The starting design is a 78-residue minibinder that lays its first helix, several strands and a loop against the strands of a lipocalin-like domain-containing protein from Spirosoma.

Target sequence: MSIRVLAILLLCGLAQSSFGQAKPVRTKTNLAKEITGVWALVDKPTDTASAGSRLKFIINGHWSMTQADTMSHVTTFHHGGSYTLADSTYSETIGYANGNTANYIGTTTVFSVRLKGNTLYLKGIGNPWNEVWKRLR

Starting design: MKVPLEKLNDIAQKASKGLPVEYTDGDGITNYLFLPADGKYFVVNLNTLEVYESDVKADDFSSEEELKEAVKEVKKEE

The predicted pose of the binder on its target:
């Protein structure tokens, strides 16, 4: 670190100590906590989930997705694994899958996350996926 | 004890401690998600979306294999 950096930090520290420490710290609601839950895939933000909706679980670094036929209860799709969230960049990796998607184990998909109330938007980064999810209620 | 489906999001959000565990039955067809919440495991059948509360405590196990065995016993009692 140069002497110039130290001098700048000192000046900023004095100004910041006067007002920054006096303000209530507004803790930004952490996105990691807000995306935690159970989500149903929809076509539009105004849609509501149904019994046969594809569900996604996002919990503490683990994600799981399931969709089952409502009459036979056989999963048409099931896969999941680990995820990371850095700022608004969500990366999920398939660690397990049923026979329909077993070929994708090891695949990582990256999304930009935006959350508005109970609507989760996942927009693909480097991929064409663009998904809207509603919190299961 | 069976839990209403509409509670599932709340249970998932309470799982702030511990990691969920996925288990696929030996037949390769039935999939379960075990959710640690409120110091115990809840069991979700991912094929039917039935949810069960269990007496299995979240911190009683030293390995994932022990946990899976204990939770298998719970689902037999449904």
């Amino acid at each position: 670190m140069s002497i110039r950096v130290l001098a700048i930090l000192l000046l900023c520290g004095l100004a910041q100590s006067s007002f920054g420490q006096a303000k209530p710290v507004r803790t930004k609601t952490n996105l990691a906590k807000e995306i935690t839950g159970v989500w149903a895939l929809v076509d539009k933000p105004t849609d509501t989930a149904s019994a046969g909706s594809r569900l996604k679980f996002i919990i503490n670094g683990h994600w799981s997705m399931t969709q089952a036929d409502t009459m036979s209860h056989v999963t048409t799709f099931h896969h999941g694994g680990s995820y990371t969230l850095a700022d608004s960049t969500y990366s999920e990796t398939i660690g397990y899958a049923n026979g329909n998607t077993a070929n994708y184990i090891g695949t990582t998909t990256v999304f930009s996350v935006r959350l508005k109330g109970n609507t989760l938007y996942l927009k693909g980064i480097g991929n064409p996926w663009n998904e809207v999810w509603k919190r299961l209620r | 004890m069976k839990v209403p489906l509409e509670k599932l999001n709340d249970i998932a959000q309470k799982a702030s401690k511990g990691l969920p565990v996925e288990y696929t039955d030996g037949d390769g067809i039935t999939n379960y998600l075990f959710l640690p919440a409120d110091g115990k495991y809840f069991v979700v059948n991912l094929n039917t979306l039935e949810v069960y509360e269990s007496d299995v405590k979240a911190d009683d196990f030293s390995s994932e294999e022990e946990l899976k065995e204990a939770v298998k016993e719970v689902k037999k009692e449904e």

From the binder's helix, Leu5, Leu8 and Ala12 cover a hydrophobic patch made of target Val38, Phe57, Ile59 and Leu136, and the second strand adds Leu33 and Leu35. The binder loop carrying Leu46 and Asn47 reaches target Thr66, His73, Thr75 and His78. All structures and binding outcomes here come from computation, not experiment. Each design makes one substitution in the parent, the best binder up to that point.

With leucine in place of Ala12, the design is expected to be a much weaker binder. The alanine's methyl group sits between the helix and target Ile59, and with leucine the model finds no reliable pose. The space is probably too tight for a larger side chain.

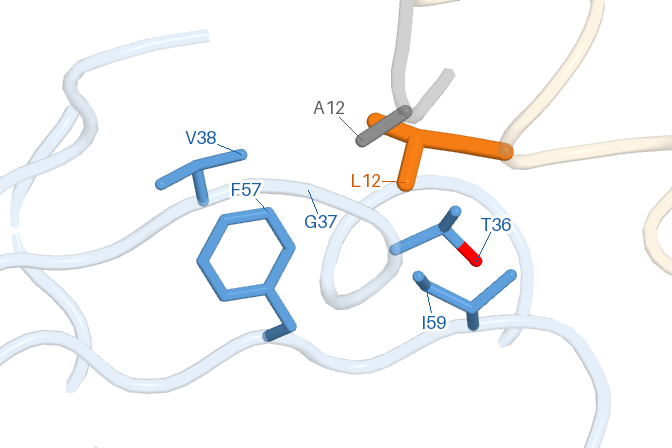
Leucine (orange) in place of Ala12 (gray), with target residues including Val38, Phe57 and Ile59 in blue. Throughout, dashed lines are the polar contacts of just the one model drawn; the text counts only contacts that most of the models share.

Alanine in place of Pro36, in the second strand, is predicted to boost binding. Neither residue keeps steady contact with the target, so the effect seems indirect, perhaps a relaxing of the strand. Binder Leu19 gains a backbone hydrogen bond to target Asn60, and binder Asn31 and Leu46 meet target Phe77, while the loop gives up contacts with target Thr66 and His73. This design becomes the parent.

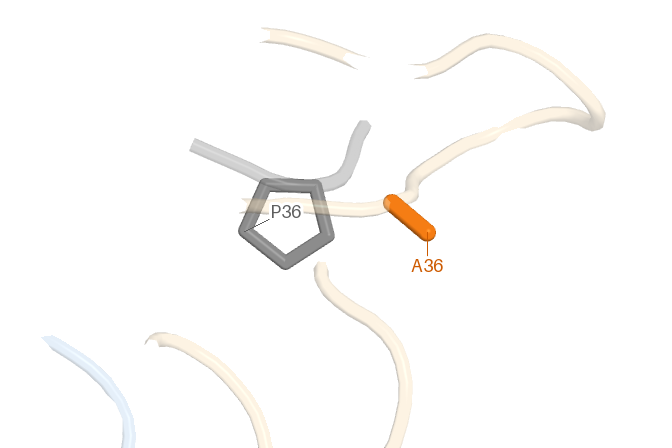
Alanine in place of Pro36, with no target residue near enough to draw.

Valine in place of Asn47, in the loop, is computed to be highly unfavorable. The asparagine only grazes target Thr75, Thr76 and Phe77, whereas valine rests against target His78. However, binder Ala15 and Leu19 lose their backbone hydrogen bonds to target Asn60, which may outweigh the new packing.

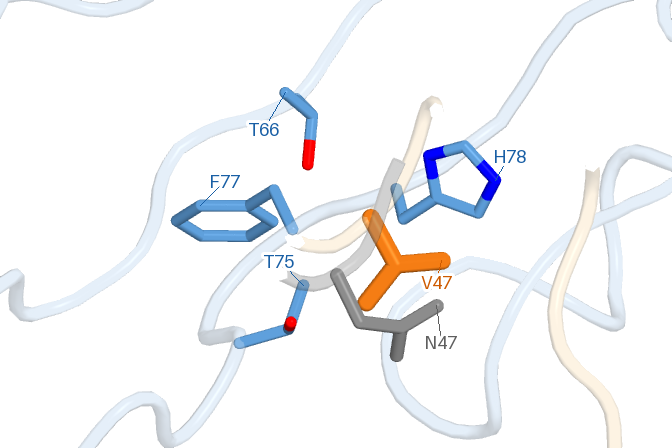
Valine in place of Asn47, near target Thr66, Thr75, Phe77 and His78.

Serine in place of Glu22, in the first strand, is expected to reduce affinity sharply. Both side chains touch target Tyr96, so the differences lie elsewhere. Binder Asn31 and Leu46 trade target Phe77 for His78 and Thr66, respectively, and binder Leu19 loses its bond to target Asno60, a possible cause of the decline.

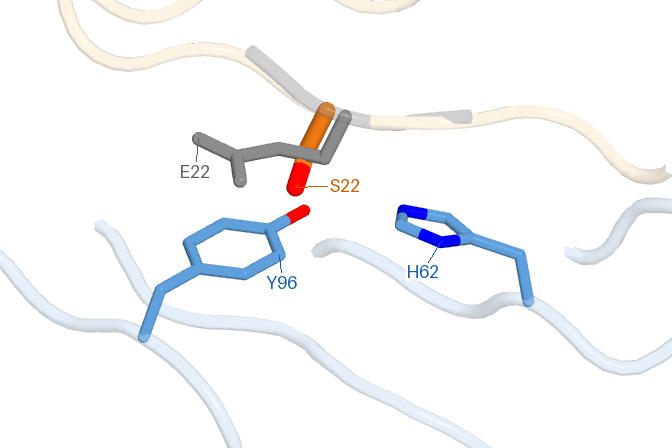
Serine in place of Glu22, beside target His62 and Tyr96.

Leucine in place of Asn9, in the helix, leaves the design far less likely to bind, by the model. The asparagine hydrogen-bonds to target Arg135 and to the backbone of target Val38 and Leu136. Leucine is similar in size, but its side chain can make none of these bonds, which probably explains why no dependable pose emerges.

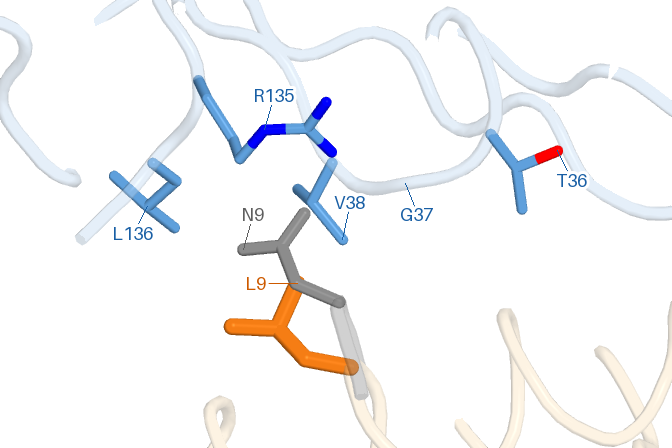
Leucine in place of Asn9, overlaid on the parent's pose near target Val38, Arg135 and Leu136.

Leucine in place of Ala12, now on the parent carrying Ala36, is predicted to diminish binding greatly. The alanine's fit against target Ile59 again gives way to an uncertain placement of the binder, suggesting that the strand substitution opens no extra room here.

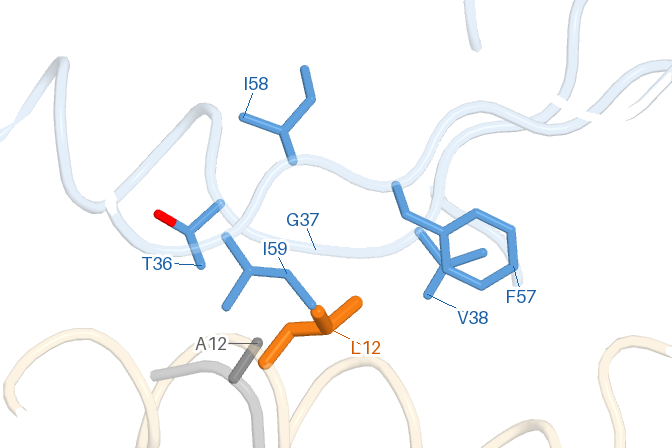
Leucine in place of Ala12, overlaid on the parent's pose near target Gly37, Phe57 and Ile59.

With alanine in place of Leu33, in the second strand, a much weaker binder is expected. The leucine only brushes target Ser64 and Tyr96, yet its removal shifts the pose and leaves alanine just reaching target Phe57. The helix loses contacts with target Phe57, Ile59 and Arg137, so the leucine's bulk may help set how the whole binder sits.

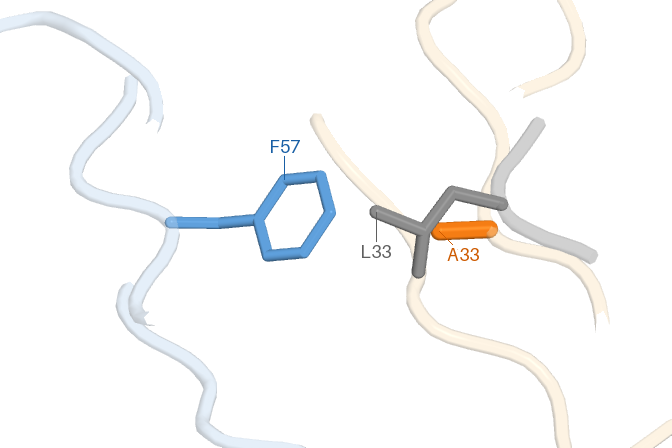
Alanine in place of Leu33 near target Phe57, with the parent overlaid on the new pose.

Isoleucine in place of Asn47 is computed to be unfavorable. Where asparagine makes only light contact, isoleucine lies against target Thr75 and His78 and forms a backbone hydrogen bond to target Thr66. As with valine, though, binder Ala15 and Leu19 lose their bonds to target Asn60. Seating a branched hydrophobic side chain in this loop may disturb the interface elsewhere.

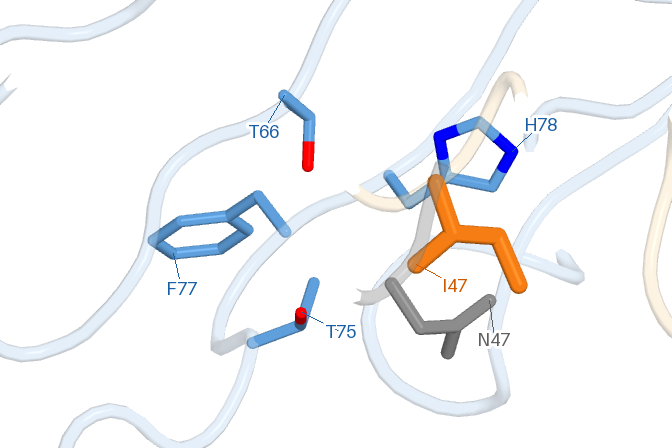
Isoleucine in place of Asn47, near target Thr66, Thr75, Phe77 and His78.

Phenylalanine in place of Leu8 is expected to reduce affinity by a wide margin. This helix leucine nestles against target Val38 and Phe57, and the variant cannot be placed with confidence. Both side chains are hydrophobic, so the likely problem is the size and rigidity of the ring.

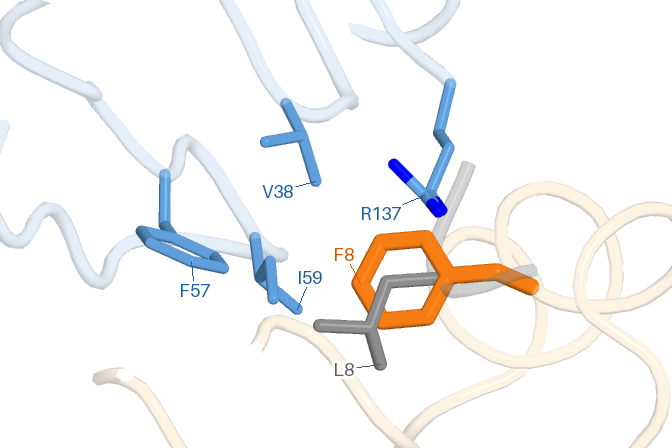
Phenylalanine in place of Leu8, among target Val38, Phe57, Ile59 and Arg137.

Aspartate in place of Leu5, early in the helix, makes the design much less likely to bind, by the model. Leucine covers target Phe57 and Leu136, while aspartate yields no trustworthy pose. A carboxylate on this nonpolar surface would presumably shed water without finding a partner for its charge.

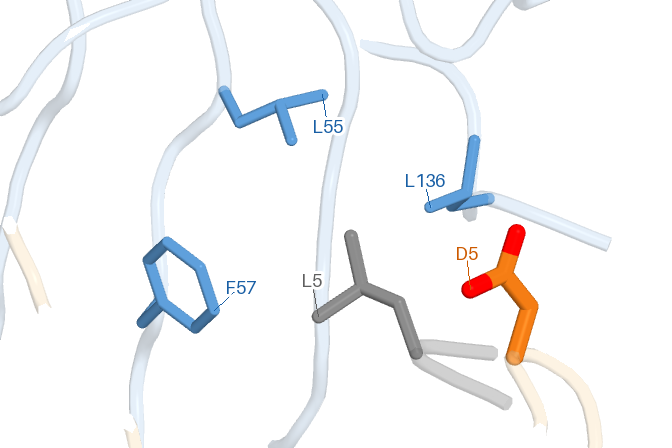
Aspartate in place of Leu5, overlaid on the parent's pose near target Leu55, Phe57 and Leu136.

Leucine in place of Gly18, in the first strand, is expected to enhance affinity. Glycine makes no lasting contact, but leucine reaches target Phe57, Ile59 and Ser64, apparently burying more of the hydrophobic patch. The pose shifts, bringing binder Ala12, Ala15 and Pro20 against target Gly37, Ile59 and Tyr96, respectively, at the cost of some helix contacts with target Phe57, Leu136 and Arg137. The parent now carries Leu18 and Ala36.

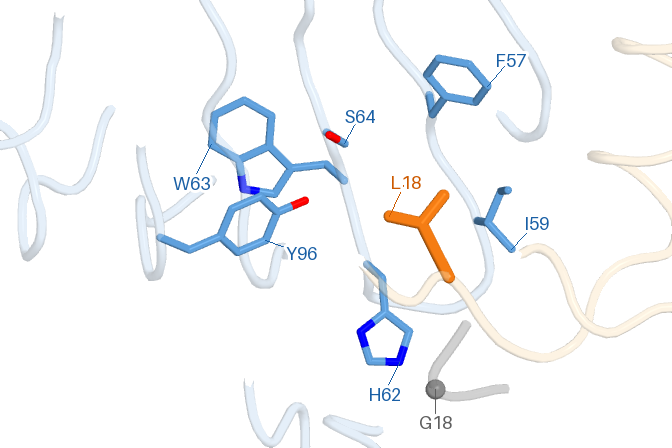
Leucine in place of Gly18 near target Phe57, Ile59 and Ser64, with the earlier binder overlaid on the new pose.

Valine in place of Lys17, next along the same strand, is predicted to leave binding about the same. Lysine only skims target Ile59 and valine has no steady partner, so this side chain seems to contribute little. The parent keeps lysine.

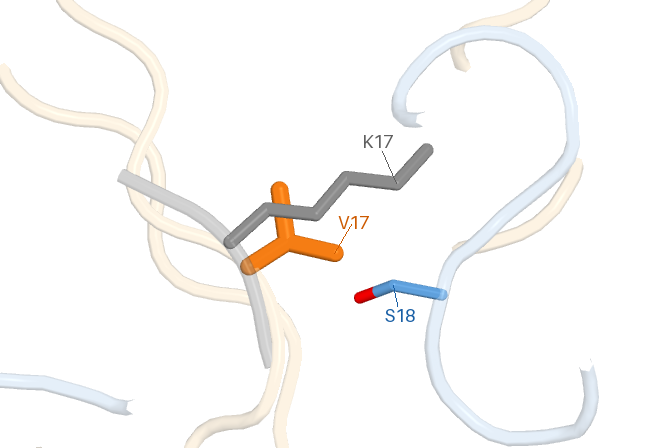
Valine in place of Lys17, with target Ser18.

Aspartate in place of Asn9 is computed to be roughly neutral. It keeps the hydrogen bond to the backbone of target Val38 and forms a salt bridge with target Arg135, while binder Gln13 loses its bond to target Thr36. Unlike leucine, aspartate preserves polar pairing here, which probably explains the tolerance. Asn9 stays.

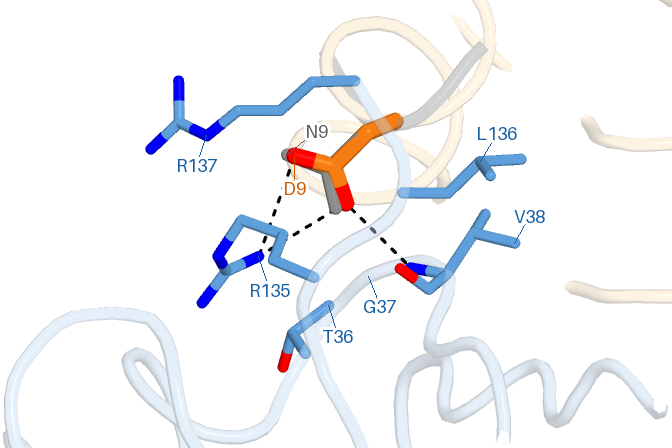
Aspartate in place of Asn9, near target Val38, Arg135 and Leu136.

With arginine in place of Ser16, in the first strand, expected affinity hardly changes. This position bonds to target Asn60 through its backbone, which either residue can supply. Binder Leu46 gains a backbone hydrogen bond to target Thr75 without evident benefit, and the substitution is not kept.

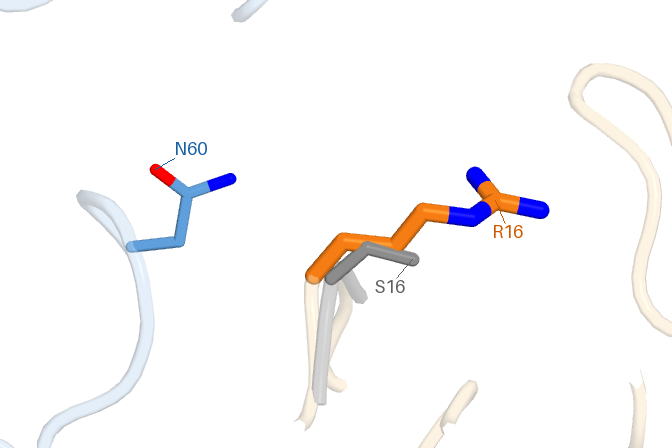
Arginine in place of Ser16, beside target Asn60.

Phenylalanine in place of Leu33 is predicted to diminish binding severely. Both residues contact target Phe57 and Ser64. Elsewhere, binder Glu6 regains target Arg137, but binder Ala15 and Leu46 part from target Ile59 and His78. The ring may wedge the surfaces apart, although these few changes do not fully explain so large an effect.

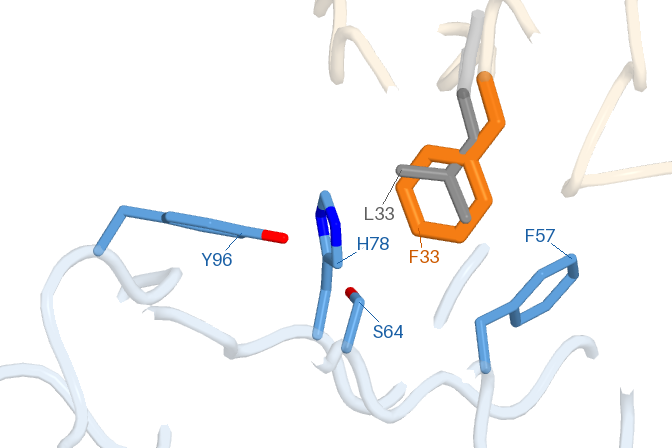
Phenylalanine in place of Leu33, among target Phe57, Ser64, His78 and Tyr96.

Asparagine in place of Gln13, in the helix, gives a design about as likely to bind as the parent, by the model. The shorter amide touches target Thr36 instead of hydrogen-bonding to its backbone, and binder Asn9 loses its bond to target Arg135. Neither bond appears essential, and the parent is unchanged.

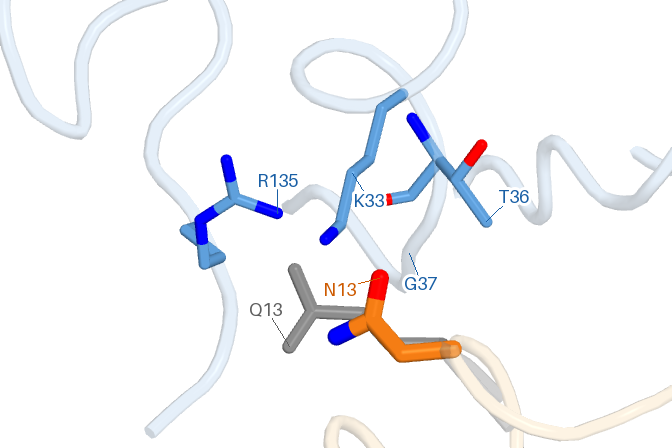
Asparagine in place of Gln13, near target Lys33, Thr36, Gly37 and Arg135.

Proline in place of Asn31, in the second strand, is computed to be favorable. Asparagine lightly touches target Thr75 and His78, and proline only the former. The gains appear in the binder's loop, where Leu46 and Asn47 form new hydrogen bonds with target Thr75, perhaps because proline's rigid ring helps position the neighboring backbone. Hydrogen bonds to target Thr36 and His73 are lost, as is the contact of Leu46 with target Phe57. The substitution is kept.

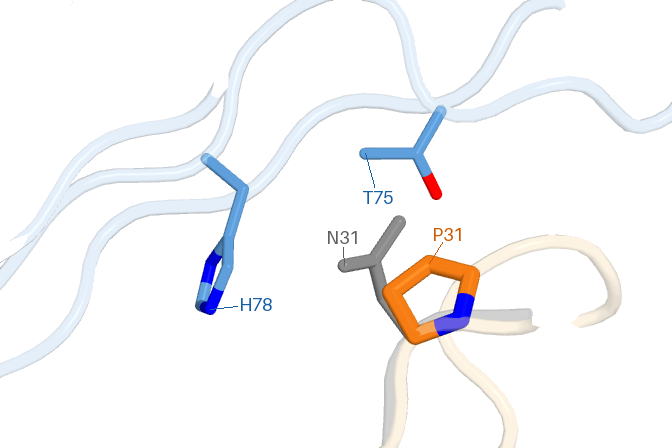
Proline in place of Asn31, near target Thr75 and His78.

The best design overall combines leucine in place of Gly18, proline in place of Asn31 and alanine in place of Pro36. It is expected to be a much stronger binder than the starting design, and its interface is modelled with confidence.

Final design: MKVPLEKLNDIAQKASKLLPVEYTDGDGITPYLFLAADGKYFVVNLNTLEVYESDVKADDFSSEEELKEAVKEVKKEE

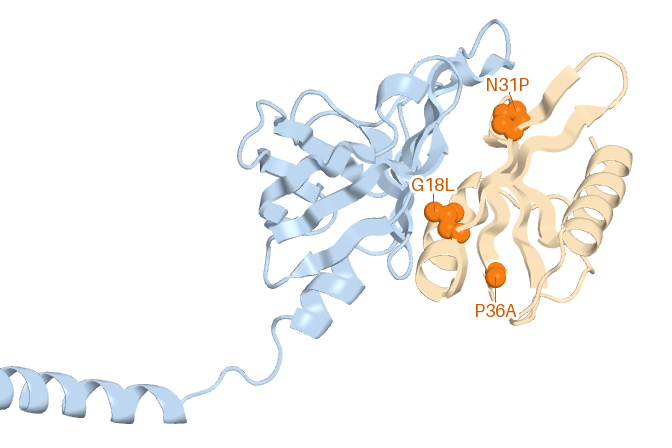
The final complex, with the target pale blue, the binder pale orange and the substituted side chains as orange spheres.

The predictions favor a binder that covers target Val38, Phe57, Ile59 and Leu136 with closely fitted aliphatic side chains: leucines at binder positions 5, 8, 18 and 33, and a small alanine at 12. Around this core, they favor asparagine or aspartate at 9, facing target Arg135 and the backbone of target Val38, along with backbone hydrogen bonds to target Asn60 and Thr75. Binder Pro31 and Ala36 seem to help indirectly, while positions 13, 16 and 17 each tolerate the one alternative tried. The predictions argue against a negative charge at 5, an aromatic ring at 8 or 33, a much smaller residue at 33, a nonpolar one at 9, added bulk at 12, serine at 22, and valine or isoleucine at 47.